# Minibinder variants against a reelin domain-containing protein

The target is a reelin domain-containing protein from Sistotremastrum.

Target sequence: MFSKIFITFIAAVAVTAQGIESGTLTQYTTIPSSFTCGDASGDGPVIAVSPDMLEEFGCGHTVTVFFGTGASATSATATIGQLDTGITSLGNIKGPIILFTALGATGPGPISVTWEP

Starting binder sequence: QLKKVPFTEDEVRIGNRWSPPDGPIIFNFVQEISAEKNLSDKELHEAAVQHVKDHPEVYADYLGDPKEKELVIQILKKMVLNRKALNAAQAQ

A model of the two together, with the target as the first chain:
């Protein structure tokens, strides 16, 4: 009678706890001559991620990084563009100083962040 | 939530590769200047220029190209403005 197509499950694949990674943001200690992903720089600061995160989301993927809580919480967009095989915790990322300042950090880190891939 | 001054594409490009050897010098400048209550753009610009002059050990890689030097100065100014906006939000 009415909207039997409404029974179509739209949320069927959302069983994973996707959405929020937690970890530390640290500054790049060595800047490569070229990023793993090349020209990803147009969408904001380029972050380095673990091998598993790069494989899952791919080059050029835009994320939102969050720092702080409450009224002083900040966010900034960043782009996955660098592989760092030394990153073993999935939520850990590296980024340039410009990302730290966009988040309002008082120093070059490490700082605790969450991010939405 | 917090309204921030955006970086231009050229600033992002230089900022993506900016890894100065002494991060505390940069962040101490930003923290100190952002505490000024009535900082005009002219005063902010002059402070950033003087800071770059005072710290060649941090900024030497960018001083040889006037365009890169200016981009670093603009990035420093925006870092200050963004810190001021955060400080204002935190004072709530």

All structures and binding outcomes described here were predicted by a model, and none was measured.

## 1. F27->H

The starting binder was the first template, and F27->H in its second helix was predicted to weaken binding greatly. F27 had nestled among target I97, F100, T101, T106, G107 and P108. Histidine is smaller and more polar, so it probably covered this largely nonpolar patch poorly. The variant could not be placed reliably, leaving its contacts unknown.

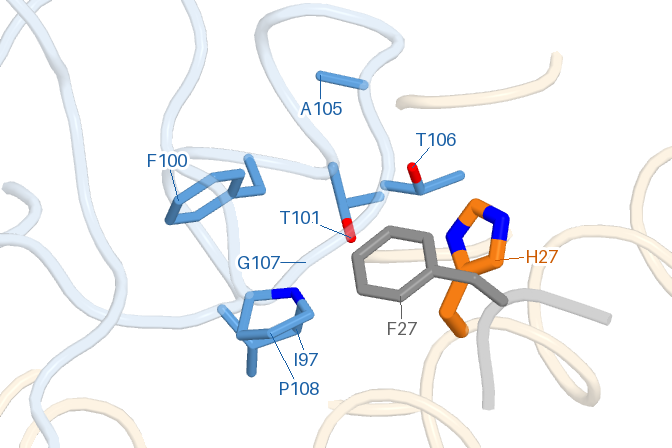
F27->H, with the old side chain gray, the new one orange, and target residues including I97, F100, T101 and P108 blue. Each close-up shows one of several predicted models, with close polar atoms joined by dashes; the discussion ignores those that don't recur across predictions.

## 2. L86->A

Predicted affinity decreased with L86->A, in the binder's fifth helix. Leucine had rested against target G104. Glycine leaves its backbone exposed for close packing, and alanine may have been too short to reach it, although no dependable complex emerged to show this.

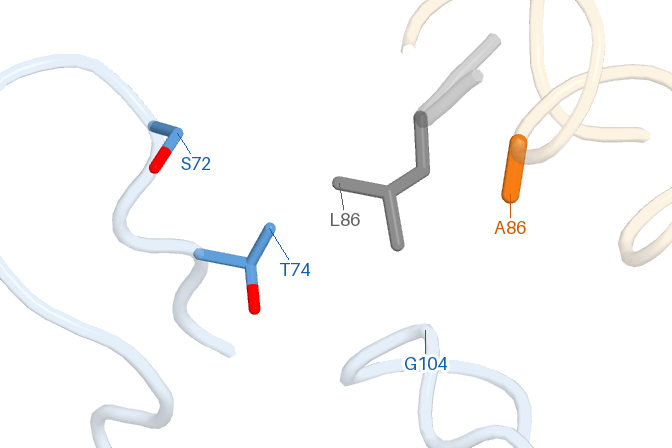
L86->A beside target S72, T74 and G104.

## 3. F27->Q and A89->V

Combining F27->Q with the fifth-helix mutation A89->V gave a large predicted loss. Glutamine offered a flexible, polar amide where a ring had met target I97 and F100, whereas binder A89 had made no consistent contact. Position 27 was therefore the likelier cause, but the mutations were not separated and the variant's placement was uncertain.

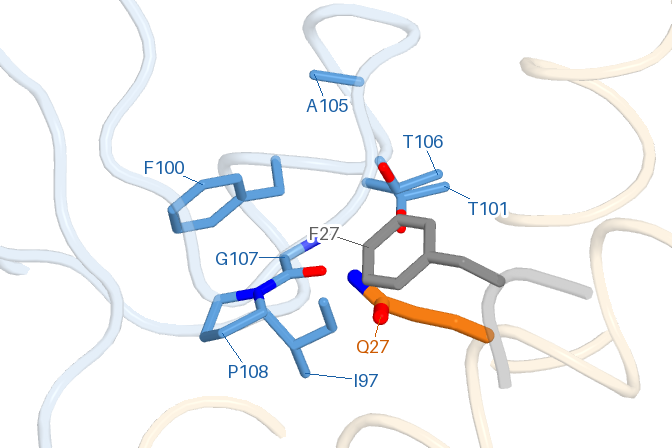
F27->Q with target I97, F100, T101 and A105 through P108.

## 4. F27->T

The F27->T variant was predicted to bind far more weakly. Threonine is short, branches near the backbone and carries a hydroxyl, so it probably could not span the gap between the target's I97 helix and P108 loop as phenylalanine had. Its own contacts were unresolved.

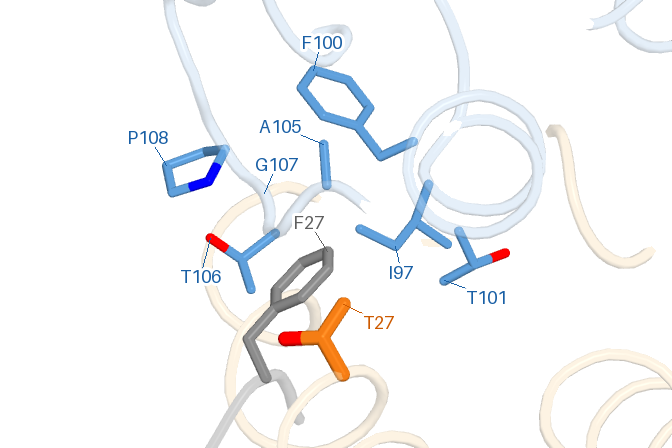
F27->T among target I97, F100, T101 and P108.

## 5. F7->L and F27->V

Predicted affinity was lower with F7->L and F27->V. F7, in a binder loop, had leaned on target I98, next to the patch covered by F27. Both replacements were hydrophobic but smaller, and the binding mode became uncertain. The loss was milder than with polar residues at 27, hinting that nonpolar character mattered alongside size, though the second mutation clouded the comparison.

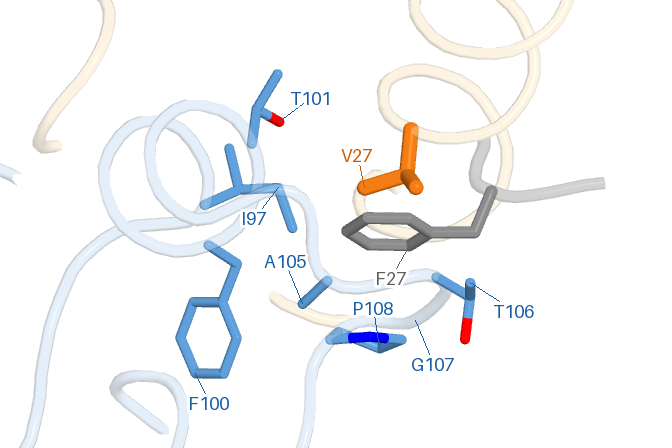
F27->V near target I97, F100, T101 and P108.

## 6. E11->F and S19->E

Together, E11->F and S19->E were predicted to weaken binding sharply. E11, in the binder's first helix, had only grazed target I98, while loop residue S19 had sat against target I31. A charged glutamate may have been costly beside that isoleucine, but without a trustworthy structure neither mutation could be singled out.

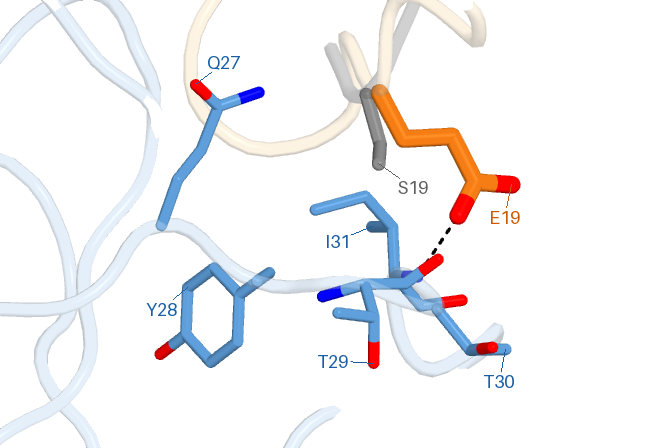
S19->E alongside target Q27 through I31.

## 7. S19->V

On its own, S19->V produced a predicted loss. Valine might seem a natural partner for serine's neighbour, target I31, yet the variant found no convincing position. As both valine and glutamate are larger than serine, this site may have had little room to spare.

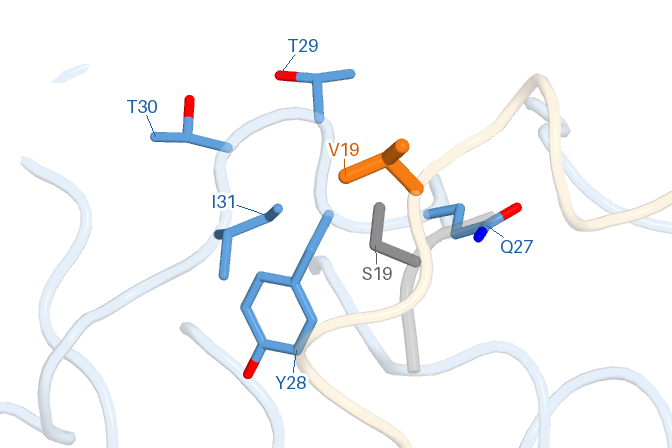
S19->V alongside target Q27, Y28, T29, T30 and I31.

## 8. R17->Y and F27->I

Predicted affinity fell steeply with R17->Y and F27->I. R17, in the binder's first helix, had hydrogen-bonded to the backbone of target P32 and S33. Tyrosine lacks arginine's multiple donors, and isoleucine lacks phenylalanine's broad face. Two separate attachments may thus have suffered at once, though the new contacts could not be established.

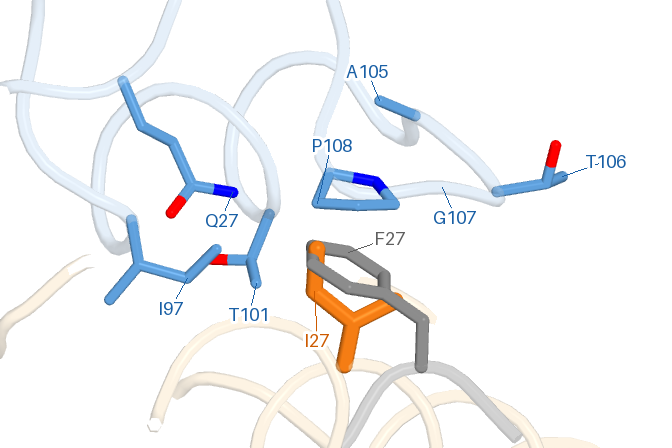
F27->I with target Q27, I97, T101 and A105 through P108.

## 9. R17->W

The single mutation R17->W was predicted to weaken binding. Arginine's long, flexible side chain had suited the backbone carbonyls of target P32 and S33. Tryptophan, with one donor fixed in a bulky ring, probably could not reproduce that arrangement, and no reliable bound structure was obtained.

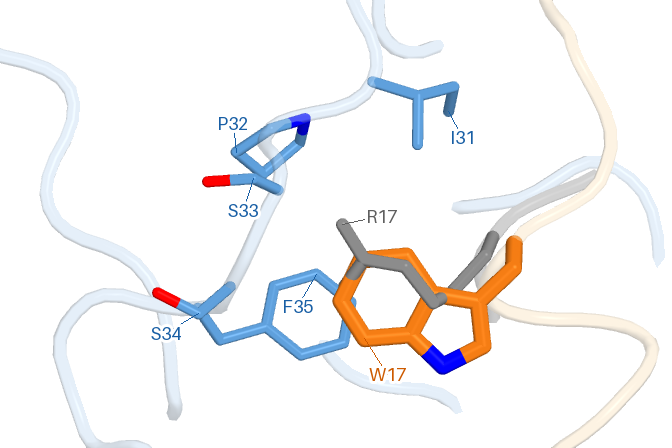
R17->W beside target I31 through F35.

## 10. N16->Y

A large predicted loss followed N16->Y, in the binder's first helix. Asparagine had fitted against target F35, P45 and V46 while hydrogen-bonding to the V46 backbone. The variant's placement was unclear, but tyrosine was plausibly too big to combine that fit with that bond.

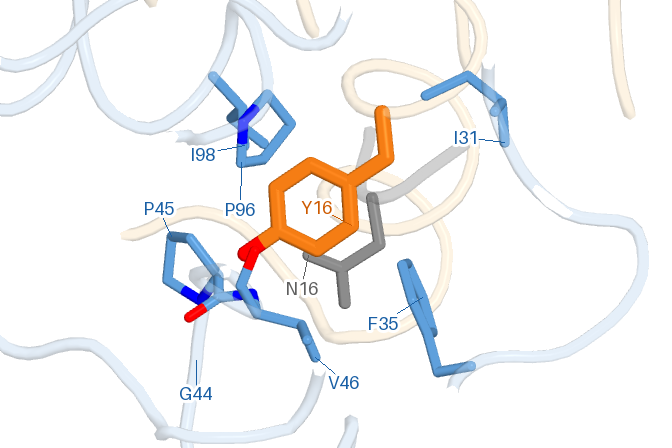
N16->Y, with the variant laid onto the template's pose, near target F35, P45 and V46.

## 11. Q90->N

Predicted affinity was essentially unchanged by Q90->N, near the end of the binder's fifth helix. Both amides merely brushed target S72, so shortening the side chain apparently sacrificed little. The starting design remained the template.

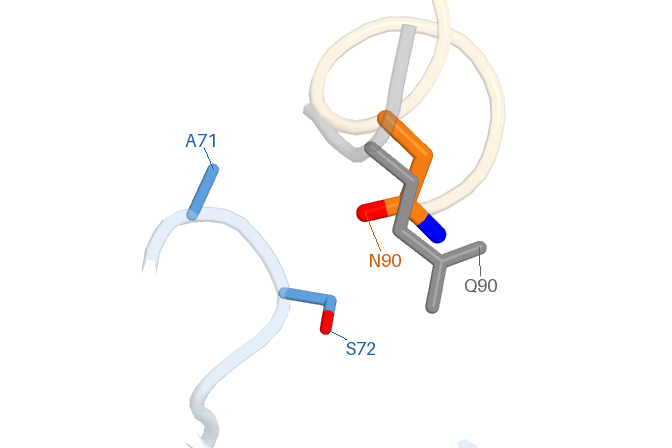
Q90->N near target A71 and S72.

## 12. N16->I and F27->H

The variant carrying N16->I and F27->H was predicted to bind much more weakly. Isoleucine's side chain cannot make asparagine's hydrogen bond to target V46. However, F27->H alone had already caused a large predicted loss, so this poorly defined complex revealed little about position 16.

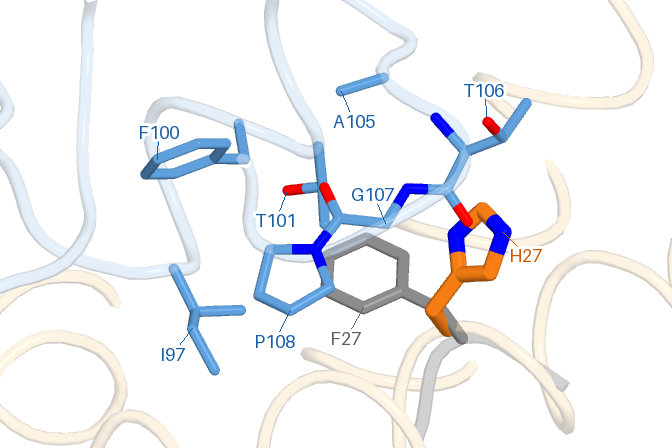
F27->H, with the variant overlaid on the template's pose, among target I97, F100, T101 and P108.

## 13. R17->F and M79->H

With R17->F and M79->H, predicted affinity was far lower. Phenylalanine had no side-chain donor for target P32 and S33, and histidine replaced a pliable fifth-helix methionine that had lain against target T101. Either change could have contributed, and the modelled arrangement was too uncertain to distinguish them.

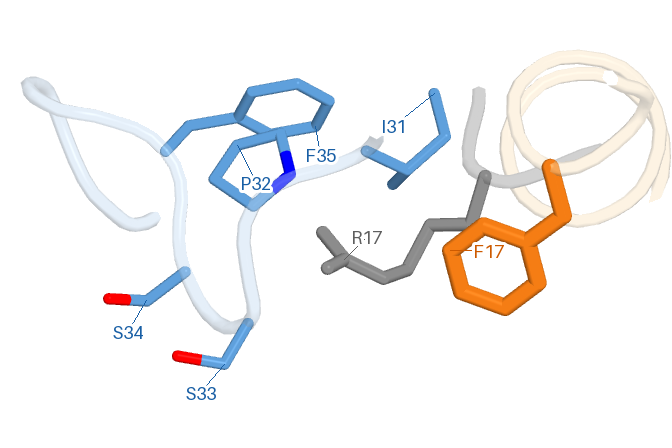
R17->F, with the variant superimposed on the template's pose, beside target I31 through F35.

## 14. F7->Y and R17->M

Pairing F7->Y with R17->M decreased predicted affinity. Tyrosine added a hydroxyl to the ring that had met target I98, while methionine kept some of arginine's reach without its charge or donors. New contacts could not be assigned, but every replacement at 17 was consistent with a need for arginine's hydrogen bonding.

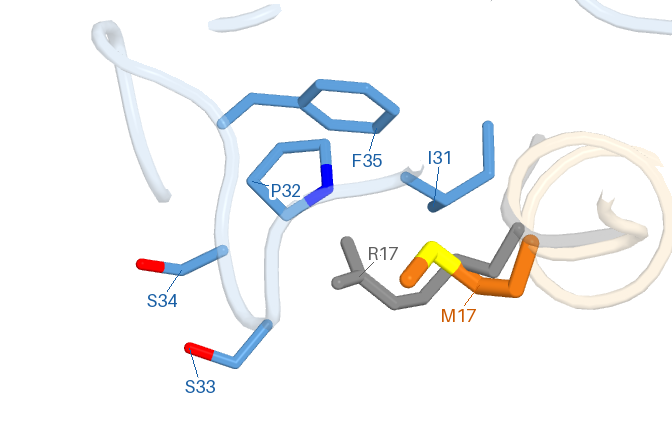
R17->M next to target I31, P32, S33, S34 and F35.

## 15. E9->T and P20->G

E9->T and P20->G were together predicted to strengthen binding. Binder loop residue P20 had rested on target I97, whereas glycine used its backbone to hydrogen-bond with target Q27 and the backbone of Y28. Replacing proline frees a backbone NH and loosens the chain, which may have allowed this pairing.

In the first helix, E9 had lacked a lasting contact, and T9 only skimmed target D43. Removing a negative charge near that aspartate may also have helped, so neither mutation earned sole credit. This variant became the template.

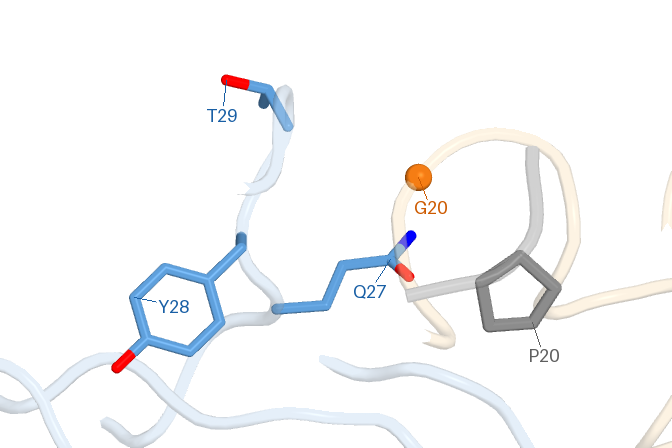
P20->G, with the old binder laid onto the new pose, beside target Q27, Y28 and T29.

## 16. G20->H

On the new template, G20->H brought a large predicted loss. The hydrogen bonds to target Q27 and Y28 gave way to a faint touch on Q27. Binder W18 also lost its backbone bond with target I97, and binder F27 lost contact with target P108. New contacts from binder Q1, L2 and F7 to target S75, T74 and A102, respectively, did not compensate. Histidine, like proline, may have disfavored a loop shape open to glycine, and G20 was retained.

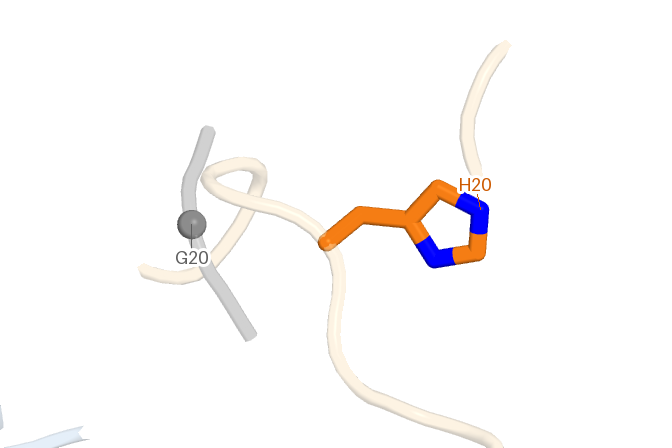
G20->H, with the old binder laid onto the new pose and no target residue close enough to draw.

## 17. V12->L

Predicted affinity increased greatly with V12->L, in the binder's first helix. Valine had contacted target G44 and P45, while leucine lay against D43 and G44. Its longer reach may have seated the helix better on this loop.

Elsewhere, binder V30 gained contact with target T101, and binder R83 settled against target G104 while its hydrogen bond moved from that residue's backbone to A105's. Binder F7 lost contact with target I98. One added carbon thus seemed to adjust the wider interface, and V12->L was carried forward.

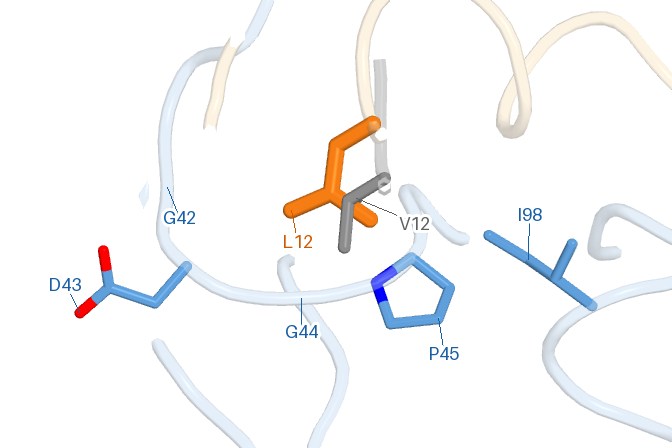
V12->L with target G42 through P45 and I98.

## 18. W18->I and S19->T

The loop mutations W18->I and S19->T were predicted to weaken binding. W18's backbone bond with target I97 dwindled to a glancing contact. In this template S19 had rested against target Y28 and bonded to its backbone, but threonine met target I31 instead.

Binder G20 also lost its bond with target Y28, and binder P24 and V30 parted from target P108 and T101. Gains between binder F7 and target I98, and binder N16 and target D39, did not offset this. Both new residues branch near the backbone and may have distorted the loop. The template was kept.

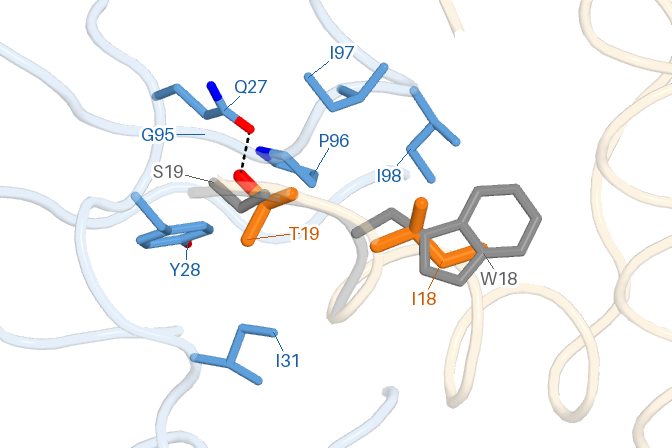
W18->I and S19->T with target residues including Q27, Y28, I31 and I97.

## 19. T9->K and L86->A

The variant with T9->K and L86->A was predicted to bind more tightly. Lysine made firmer contact with target A40 than threonine had, and its charge may have suited nearby target D39 and D43. L86 had pressed against target T74 and L103, whereas alanine only lightly met T74 and T101 through G104.

Binder K4, F7 and M79 gained packing with target A102, I98 and I97, respectively, while binder Q90 lost a hydrogen bond to target S72. L86->A alone had lowered predicted affinity in variant 2, so either lysine outweighed its cost or the altered interface accommodated alanine better. Both mutations were kept.

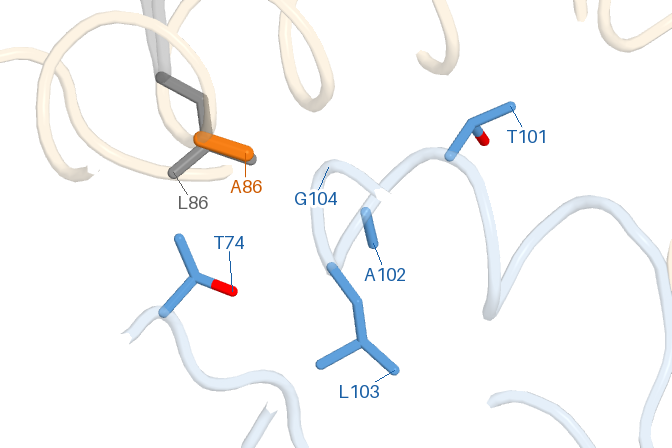
L86->A beside target T74 and T101 through G104.

## The resulting design

Variant 19 was the best overall, with far higher predicted affinity than the start. Its net changes were E9->K, V12->L, P20->G and L86->A.

Final binder sequence: QLKKVPFTKDELRIGNRWSGPDGPIIFNFVQEISAEKNLSDKELHEAAVQHVKDHPEVYADYLGDPKEKELVIQILKKMVLNRKAANAAQAQ

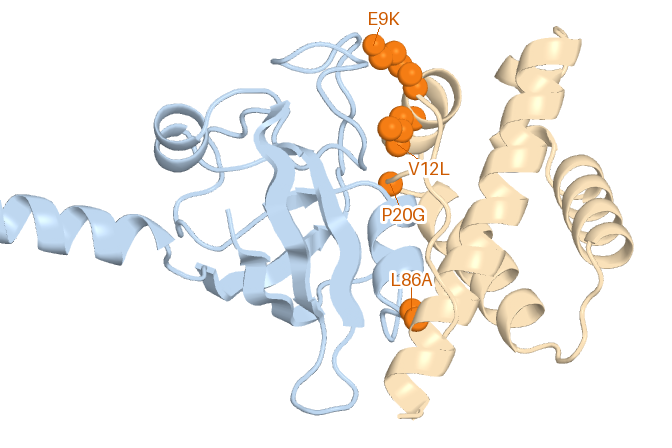
The whole final complex, with the target pale blue, the binder pale orange and side chains that differ from the start as orange spheres.

## What this target wants from a binder

The predictions favored a large, nonpolar ring at binder position 27, covering target I97, F100, T101 and the A105 to P108 loop. Binder F7, I26, V30 and M79 added hydrophobic packing along the same target helix, though none was tested alone.

In the binder's first helix, they favored leucine at 12 against target D43 and G44, a compact amide at 16 for the target V46 backbone, and arginine at 17 for the target P32 backbone. The following binder loop did best with W18, a small S19 and a flexible G20, which together hydrogen-bonded to target I97, Y28 and Q27. Lysine at binder position 9 and alanine at 86 were supported only as a pair, while position 90 tolerated either amide in the starting design.

The predictions argued against smaller or polar residues at binder position 27, a bulky ring at 16, the loss of arginine at 17, and replacements that might crowd or stiffen positions 18 to 20.